An arginine on a short, basic helical stretch stood out in the binding site of this target, a pyridoxamine 5'-phosphate oxidase N-terminal domain-containing protein from Halobacteriales. The binder was an antibody Fv. All structures and effects on binding were computational predictions, not measurements.

Target sequence: MMGHYTTRADYTYASGGLLLNLSHWDGPAKASREFGPRPKFDAFVGERMASIPEDDRDLFEKKTFAHVATMLPNGMPHVTPVWIGYDADENRLLVNTERHRRKAKNVENDPRVGVSMTDPDDPYRALSVVGEVDEITTEGAREHIDELARRYTGDDYAPEIQSERVLLKIRPDRVF

Starting design: VH: EVTLKESGPALVKPTQTLTLTCTFSGFSPLIEGVGFGWIRQPPGKALEWLANINVVNIEFYNPSLKNRLTISKDTSKNQVVLTMTNMDPVDTATYYCARDNGGPFDVWGQGTMVTVSS VL: DIQMTQSPSSLSASVGDRVTITCLASEDVGGDLAWYQQKPGKAPKLLIYAADLLQSGVPSRFSGSGSGTDYTLTISSLQPEDFATYYCQQYLVFPYTFGGGTKVEIK

Backbone model:
């Protein structure tokens, strides 16, 4: 699994990166206060979660790198690249990591997450998710990291396991 | 096996641009999920982090030096390159390339001494 | 930036002694802390990561502990080859920052 990296831009990112500058995400007028044409969480997800659109499911079948944002103990965001999975039966995004890694520690303390990914074949095609980790489990974690490794590298996961593998299951509350 | 080796000039003049190359072998950054960093150490002094580049080529710089540093990676050549502009005698140091395994640097090059003088 | 303060800056001890080196972070680093050993003329070598996990190939007399802002490297029985300077490093946020070092001399 990828290591924990924080960009200088988690706090002080280069100002010219429009696609990566979340502080300037707002193209909509201030009166709307929403970041999209539709209220995905009130009308659509009354009891629970937004579905990942069928047209976006292929992002989870190719070598898409996602960025997962988690909350540091001091409340600041921490963003790292990850291999990303999706369980269509449970409607959960899947992130595989080790228990000593920063993202695992963060979500144990505060389950709120954001996930963003772009199509490796089309940089203008993106999928973003706001949600919460509602399960952290070792069940199936080894099998899942091997599945991810086969997708991204062609072989089972080879790097040494330093601590226990865990699977972070992310409930998508809003999809953009 | 797993190795990192720095190369570049041992002597540069003030105001010149320093270019250092780190050649790595024995592992795949993508498969291992690792990045690279550059760290320097003036003679007799503590270590100072300069820059990192992660597995997806996002670059990070020490803000005290950010206008002077550029880091890049060419995986087809197994190289990581640091460029530092406007060198000054206070930049005299040993420069290390190191592998970043999620924050800790688990493999280091031997280092290369760079002296900045007239 | 998170400042890392090591103490003592140097110490002298006998073979077999228990040696303790401390590292104080200016902010909570959440256990994202590493310890390095550096011998004269050599590159640093990773000893401990995640505050208390031992790097492969490092003798078990080395151990790390601590949480929050306070971290400790312990050498349970000092050996002659442990003459070196020791550095801590936080890797919670960029810029990564190192402590000023602790020089351990074997008496």
């Amino acid at each position: 699994m990828m290591g924990h990296y924080t960009t200088r831009a988690d706090y002080t990112y280069a100002s010219g990166g429009l696609l990566l500058n979340l502080s300037h995400w707002d193209g909509p007028a201030k009166a709307s206060r929403e970041f999209g044409p539709r209220p995905k969480f009130d009308a659509f997800v009354g009891e629970r979660m937004a579905s990942i659109p069928e047209d976006d499911r292929d992002l989870f079948e190719k070598k898409t790198f996602a960025h997962v944002a988690t909350m540091l103990p001091n409340g600041m965001p921490h963003v790292t690249p990850v291999w990303i999975g999706y369980d269509a039966d449970e409607n959960r995004l899947l992130v595989n990591t080790e228990r000593h890694r920063r993202k695992a520690k963060n979500v144990e303390n505060d389950p709120r997450v954001g996930v963003s990914m772009t199509d490796p074949d089309d940089p203008y095609r993106a999928l973003s998710v706001v949600g919460e980790v509602d399960e952290i489990t070792t069940e199936g974690a080894r099998e899942h990291i091997d599945e991810l490794a086969r997708r991204y590298t062609g072989d089972d996961y080879a790097p040494e396991i330093q601590s226990e593998r865990v699977l972070l299951k992310i409930r998508p509350d809003r999809v953009f | 096996e797993v190795t990192l080796k720095e190369s570049g000039p041992a002597l540069v003049k003030p105001t010149q641009t320093l270019t250092l190359t780190c050649t790595f072998s024995g592992f795949s950054p993508l498969i291992e999920g690792v990045g690279f960093g550059w760290i320097r150490q003036p003679p007799g002094k503590a270590l100072e982090w300069l820059a990192n580049i992660n597995v997806v080529n996002i670059e990070f710089y020490n803000p005290s030096l950010k206008n002077r540093l550029t880091i890049s990676k060419d995986t087809s050549k197994n190289q990581v390159v640091l460029t530092m502009t406007n060198m000054d005698p206070v930049d005299t140091a040993t420069y290390y390339c190191a592998r970043d395994n999620g924050g800790p640097f688990d493999v280091w090059g031997q280092g290369t001494m760079v002296t900045v003088s007239s | 930036d998170i400042q890392m303060t090591q103490s003592p800056s140097s110490l002298s001890a006998s073979v077999g002694d228990r040696v303790t080196i401390t590292c104080l972070a200016s902010e909570d680093v959440g256990g994202d802390l590493a310890w390095y050993q550096q011998k004269p003329g050599k590159a640093p070598k990773l000893l401990i990561y995640a505050a208390d996990l031992l790097q492969s190939g490092v003798p078990s007399r080395f151990s790390g502990s601590g949480s929050g802002t306070d971290y400790t490297l312990t050498i349970s029985s000092l050996q002659p080859e442990d003459f070196a300077t020791y550095y801590c490093q936080q890797y919670l946020v960029f810029p990564y920052t190192f402590g000023g070092g602790t020089k351990v001399e074997i008496k």

Binder residues carry H: (heavy chain) or L: (light chain), and target residues have no prefix. Numbering is sequential along each chain rather than by an antibody scheme.

That arginine, R102, and nearby K105 formed salt bridges with L:D32. Elsewhere, L:Y49, L:A50 and L:L53 gathered around H100, while H:V56 rested on F65 and P81. This design was the first lead.

## Mutant 1: L:D28R

L:D28R reversed the charge of a CDR-L1 residue with no stable target contact. Predicted affinity decreased, and the replacement was dropped. The complex could not be modelled reliably, though extra positive charge may have been unwelcome near a basic site.

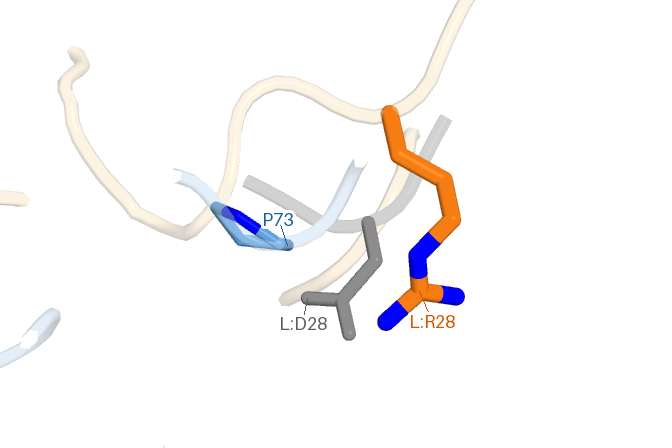
L:D28R and P73, with the old side chain gray, the new one orange and the target blue. The close-ups each come from a single predicted structure, whose polar contacts are dashed; the discussion ignores those that don't recur across predictions.

## Mutant 2: L:F94R

In CDR-L3, L:F94R replaced a phenylalanine that had no consistent partner. Predicted affinity hardly changed, so the current lead stayed. The binder shifted, but the arginine found no lasting contact either.

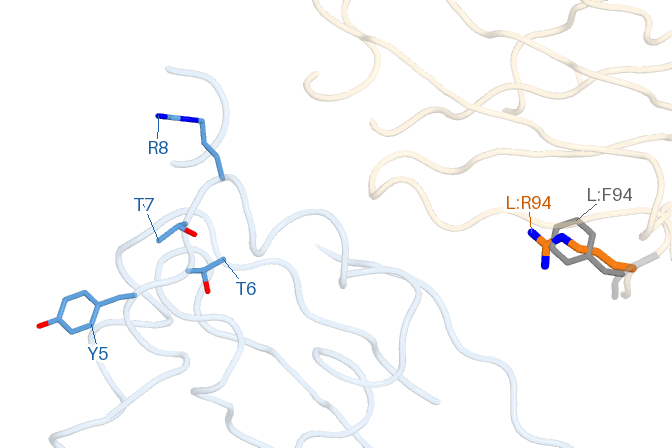
L:F94R with Y5, T6, T7 and R8.

## Mutant 3: H:G35A, H:I58D, H:N101D

Of the replaced residues, H:G35 lacked a regular contact, H:I58 grazed H67, and H:N101 had a backbone hydrogen bond with R101. The mutant underperformed in silico and was set aside. Its placement was too uncertain to show which replacement was responsible.

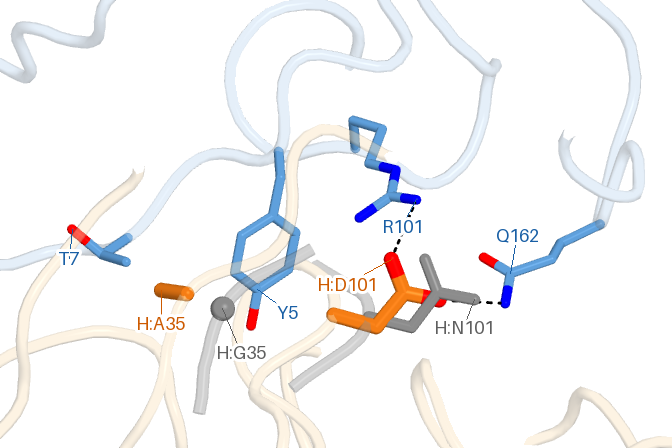
H:N101D and H:G35A with Y5, T7, R101 and Q162.

## Mutant 4: H:G33D

H:G33D added an acidic side chain in CDR-H1, where glycine had made no sustained contact. Predicted affinity increased greatly, and this mutant became the current lead.

The aspartate lay against R101 and formed salt bridges with R101 and K103, so charge pairing probably drove the gain. As the binder shifted, H:L30 left F65 and made a backbone hydrogen bond with W83, H:I31 reached P159, and H:S28 met T153.

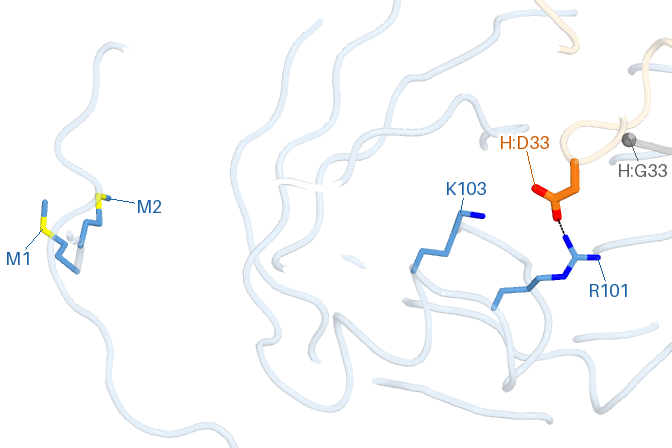
H:G33D with M1, M2, R101 and K103.

## Mutant 5: H:I31L, L:Y91R, L:Y96V

H:I31 had nestled against W83 and P159, L:Y91 had brushed A14 and S15, and L:Y96 had hydrogen-bonded to the S15 backbone. Replacing them was expected to reduce affinity sharply, and the current lead stood. No dependable model emerged, so the loss of the tyrosines was only one possible cause.

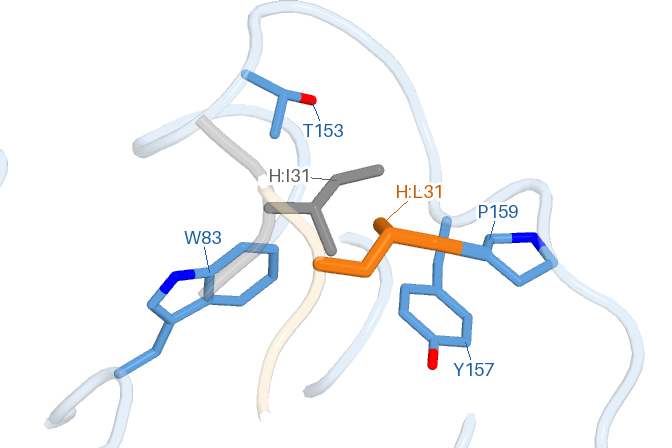
H:I31L with W83, T153, Y157 and P159.

## Mutant 6: H:E32P, H:N101D

H:E32 had leaned on V82 and W83 and hydrogen-bonded to the W83 backbone, while H:N101 had hydrogen-bonded to R101. The mutant roughly matched the current lead in silico and was not kept.

Proline preserved the packing without the hydrogen bond, and H:D101 formed a salt bridge with R101. Lost contacts, including that of L:Y49 with Q162, may have offset the gains.

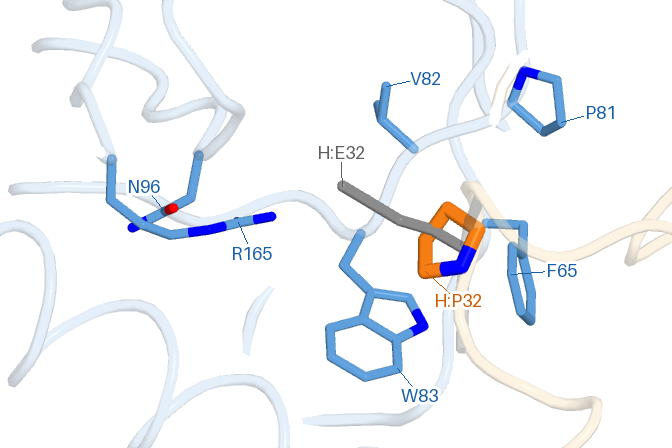
H:E32P with F65, P81, V82 and W83.

## Mutant 7: H:F60S, L:L53I

The ring of H:F60 had covered G16 and G17, and L:L53 had touched H100. Predicted affinity held level, and neither replacement was retained. Isoleucine still met H100, whereas serine gave up the glycine contacts, suggesting that they contributed little.

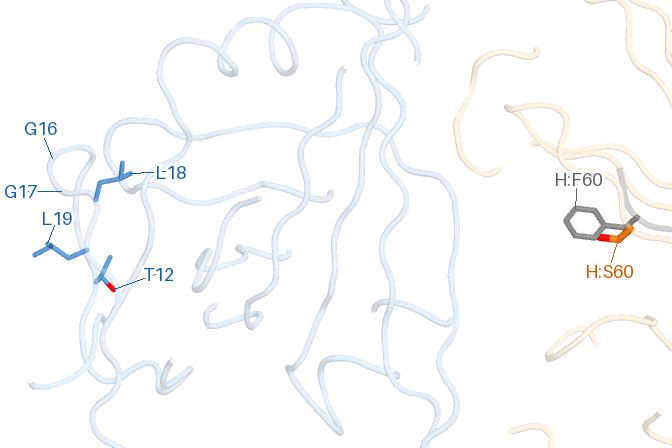
H:F60S with G16, G17 and L18.

## Mutant 8: H:G102Y, L:S56D, L:F94M

Beforehand, H:G102 made a backbone hydrogen bond with S15, L:S56 hydrogen-bonded to E160, and L:F94 sat against A14. This mutant underperformed by a wide margin in silico and was discarded. The binder could not be placed with confidence, leaving crowding in CDR-H3 or repulsion from E160 as conjectures.

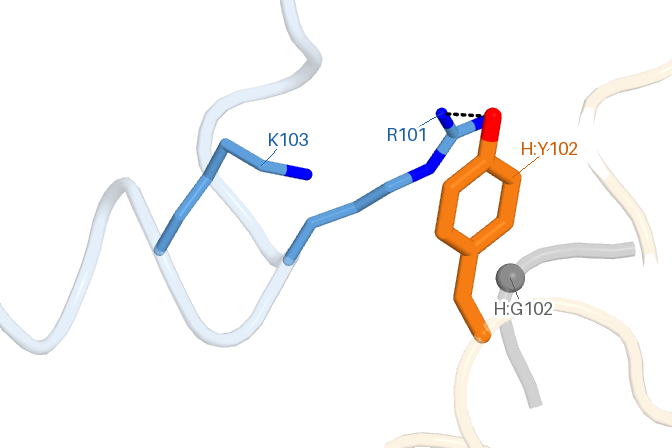
H:G102Y with R101 and K103.

## Mutant 9: H:L30H, H:E32L, H:N54D

H:L30 and H:E32 had both hydrogen-bonded with W83, the glutamate also lying against it and V82. H:N54 had touched G16 and bonded to its backbone. A steep decrease in predicted affinity left the current lead in place.

H:H30 only skimmed F65, W83 and T153, H:D54 scarcely reached P81, and H:L32 kept the packing alone. Since mutant 6 had tolerated losing the H:E32 hydrogen bond, the other two replacements seemed likelier causes.

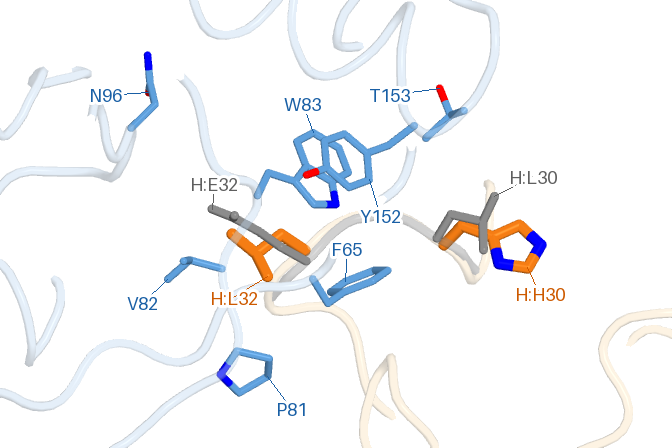
H:E32L and H:L30H with F65, V82, W83 and T153.

## Mutant 10: H:E32P, H:I58D, L:G30D

H:E32, beside V82 and W83, was replaced along with H:I58, then resting on L18, and L:G30, which had a backbone hydrogen bond with R102. The combination was expected to enhance affinity and became the current lead.

L:D30 pressed against R102, formed a salt bridge with it, and made backbone hydrogen bonds with R102 and K105. H:D58 hydrogen-bonded to H67, and proline maintained the V82 and W83 packing. Another acid at the basic helix plausibly helped, although no replacement was tested alone.

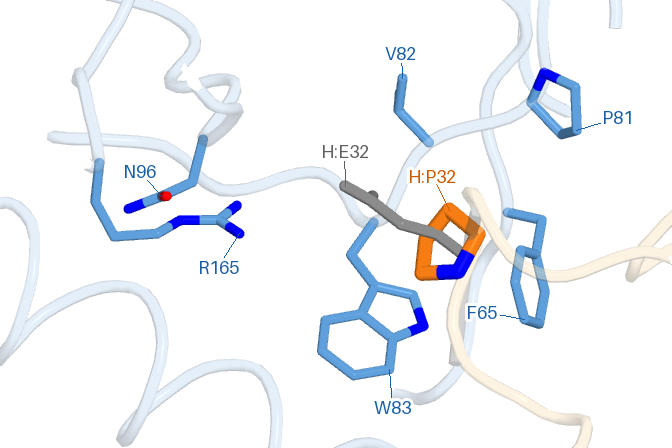
H:E32P with F65, P81, V82 and W83.

## Mutant 11: H:V34L, H:P104Y

Neither H:V34 in CDR-H1 nor H:P104 in CDR-H3 had engaged the target consistently. The mutant outperformed the current lead in silico, and both replacements were carried forward.

H:Y104 fitted against H100 and Q162 and hydrogen-bonded to both, while H:N101 gained a hydrogen bond to Q162. H:L34 merely grazed P159. The tyrosine, offering a broad ring and a polar hydroxyl, was the likelier contributor, but its effect was not isolated.

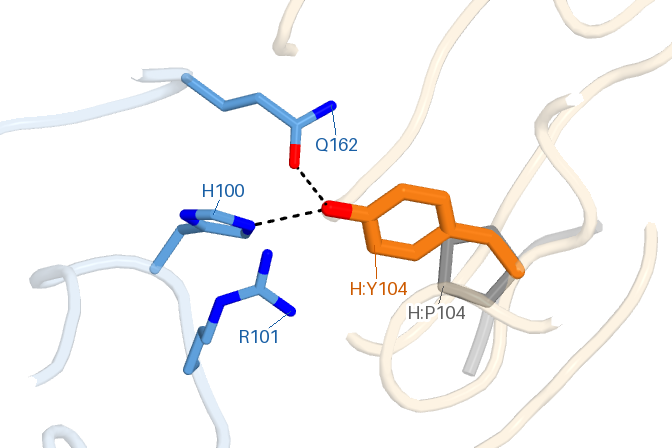
H:P104Y with H100, R101 and Q162.

## Mutant 12: H:L34T, L:Y49F, L:L92I

H:L34 had brushed P159, L:L92 had flanked R102, and L:Y49 had lain against H100 and Q162, hydrogen-bonding to the latter's backbone. Predicted affinity was essentially unchanged, and the current lead remained.

Threonine lost touch with the target, isoleucine contacted L72 as well as R102, and phenylalanine preserved the ring contacts. A new hydrogen bond from L:Q55 to Q162 perhaps compensated for the missing hydroxyl.

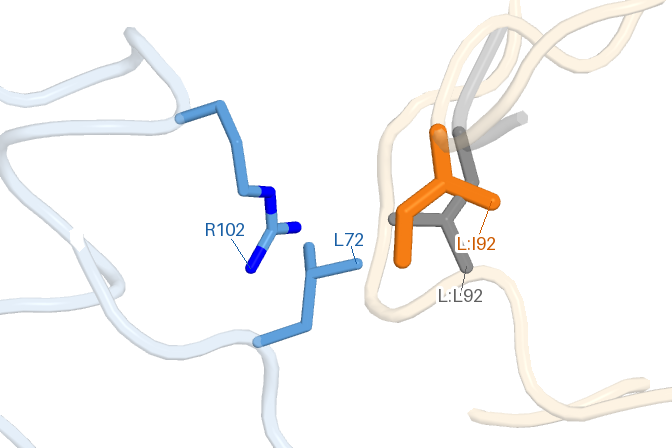
L:L92I with L72 and R102.

## Mutant 13: H:D58E, H:F60Y, H:D100A

H:D58 had hydrogen-bonded to H67, whereas H:F60 had only faint contact with T6 and T7, as did H:D100 with M1. The result in silico was a near tie, and nothing was adopted.

Glutamate kept the H67 bond and added packing, so the longer acid apparently fitted. The other new residues had no stable partners, and H:Y104 no longer lay against Q162.

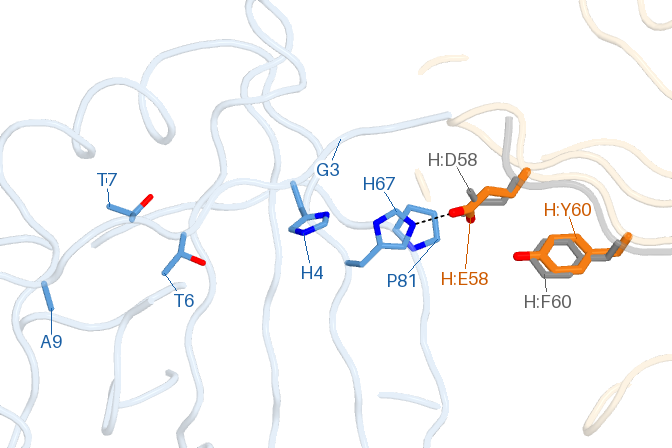
H:D58E and H:F60Y with T6, T7, H67 and P81.

## Mutant 14: H:G103I, L:L53E, L:L92Q

H:G103 had lightly touched M1, while L:L53 and L:L92 had supplied nonpolar contact with H100 and R102, respectively. Predicted affinity decreased substantially, so the mutant was dropped.

H:I103 reached R101, but L:E53 lost H100, L:Q92 hardly met R102, and the bond from H:D58 to H67 disappeared. Isoleucine had been tolerated at both light-chain positions, which pointed to lost hydrophobic packing, although replacing the glycine could also have strained CDR-H3.

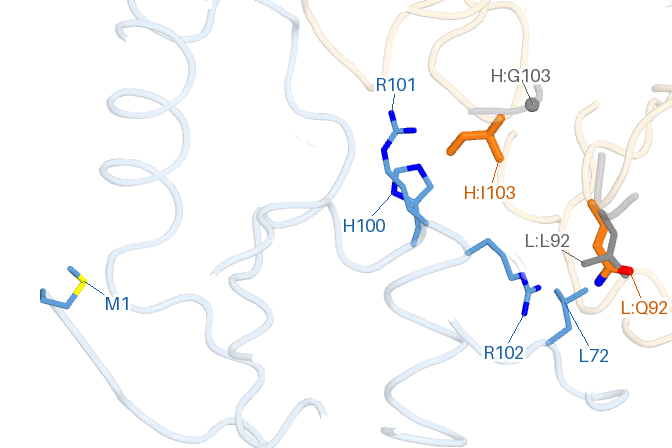
H:G103I and L:L92Q with M1, L72, H100, R101 and R102.

## Mutant 15: H:D58E, H:E59K, L:V29I

H:D58, the partner of H67, changed alongside H:E59 and L:V29, which had marginal contact with T7 and R102, respectively. Little effect on affinity was expected, and the current lead was kept. Glutamate again bonded to H67, lysine had no regular partner, and isoleucine stayed peripheral, so the important contacts probably survived.

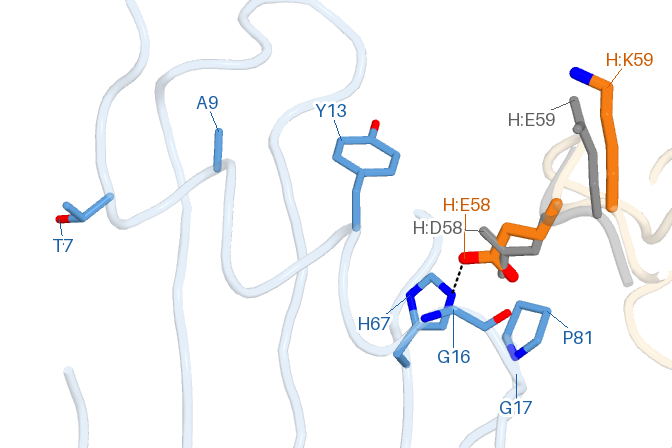
H:D58E and H:E59K with T7, H67 and P81.

## Mutant 16: H:D58Q, L:D32W, L:S56H

H:D58 and L:S56 had hydrogen-bonded to H67 and E160, respectively, and L:D32 had formed salt bridges with R102 and K105. The mutant heavily underperformed in silico and was not retained.

The binder docked differently. Histidine still bonded to E160, but glutamine lost H67, and tryptophan lay against R102 with no charge to pair. Losing the salt bridges was a likely cause, though it could not be separated from the other changes.

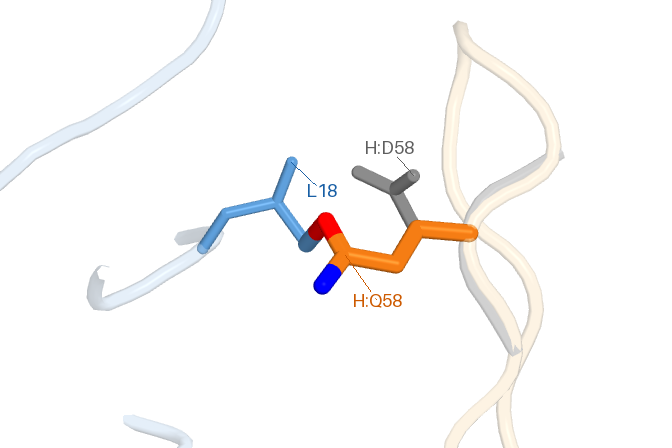
H:D58Q with L18, the previous binder overlaid on the new pose.

## The resulting design

Mutant 11 was the best overall, with predicted affinity far above that of the start and a confidently modelled interface. It carried H:E32P, H:G33D, H:V34L, H:I58D, H:P104Y and L:G30D.

Final design: VH: EVTLKESGPALVKPTQTLTLTCTFSGFSPLIPDLGFGWIRQPPGKALEWLANINVVNDEFYNPSLKNRLTISKDTSKNQVVLTMTNMDPVDTATYYCARDNGGYFDVWGQGTMVTVSS VL: DIQMTQSPSSLSASVGDRVTITCLASEDVDGDLAWYQQKPGKAPKLLIYAADLLQSGVPSRFSGSGSGTDYTLTISSLQPEDFATYYCQQYLVFPYTFGGGTKVEIK

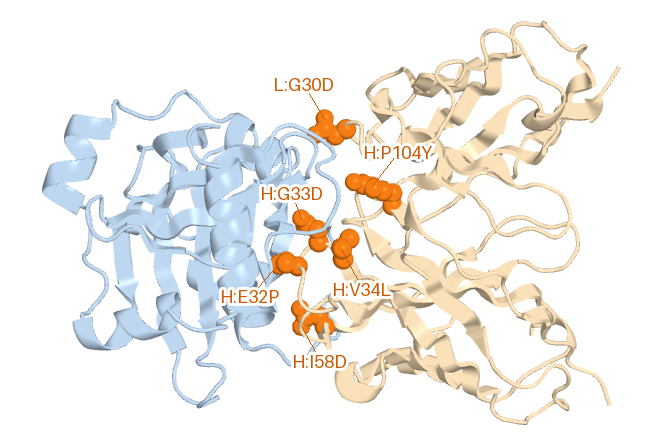
The whole final complex, with the target pale blue, the binder pale orange and side chains that differ from the start as orange spheres.

## What the target asked of a binder

Above all, the predictions favored acids facing the basic stretch: H:D33 at R101 and K103, and L:D30 and L:D32 at R102 and K105. The evidence was cleanest for H:D33, the only gain from a single replacement.

Around H100 and Q162, the favored designs had aromatic rings at H:Y104 and L:Y49, with leucine or isoleucine fitting at L:53 and, beside R102, at L:92. Nonpolar H:I31, H:P32, H:V55 and H:V56 covered the patch of F65, P81, V82 and W83, and either aspartate or glutamate at H:58 reached H67. H:60 accepted quite different side chains.

The predictions disfavored arginine at L:28. With less certainty, because the replacements came in groups, they also argued against removing the interface acids, making the contacting leucines polar, replacing L:Y91 and L:Y96, or putting bulky side chains at H:G102 and H:G103.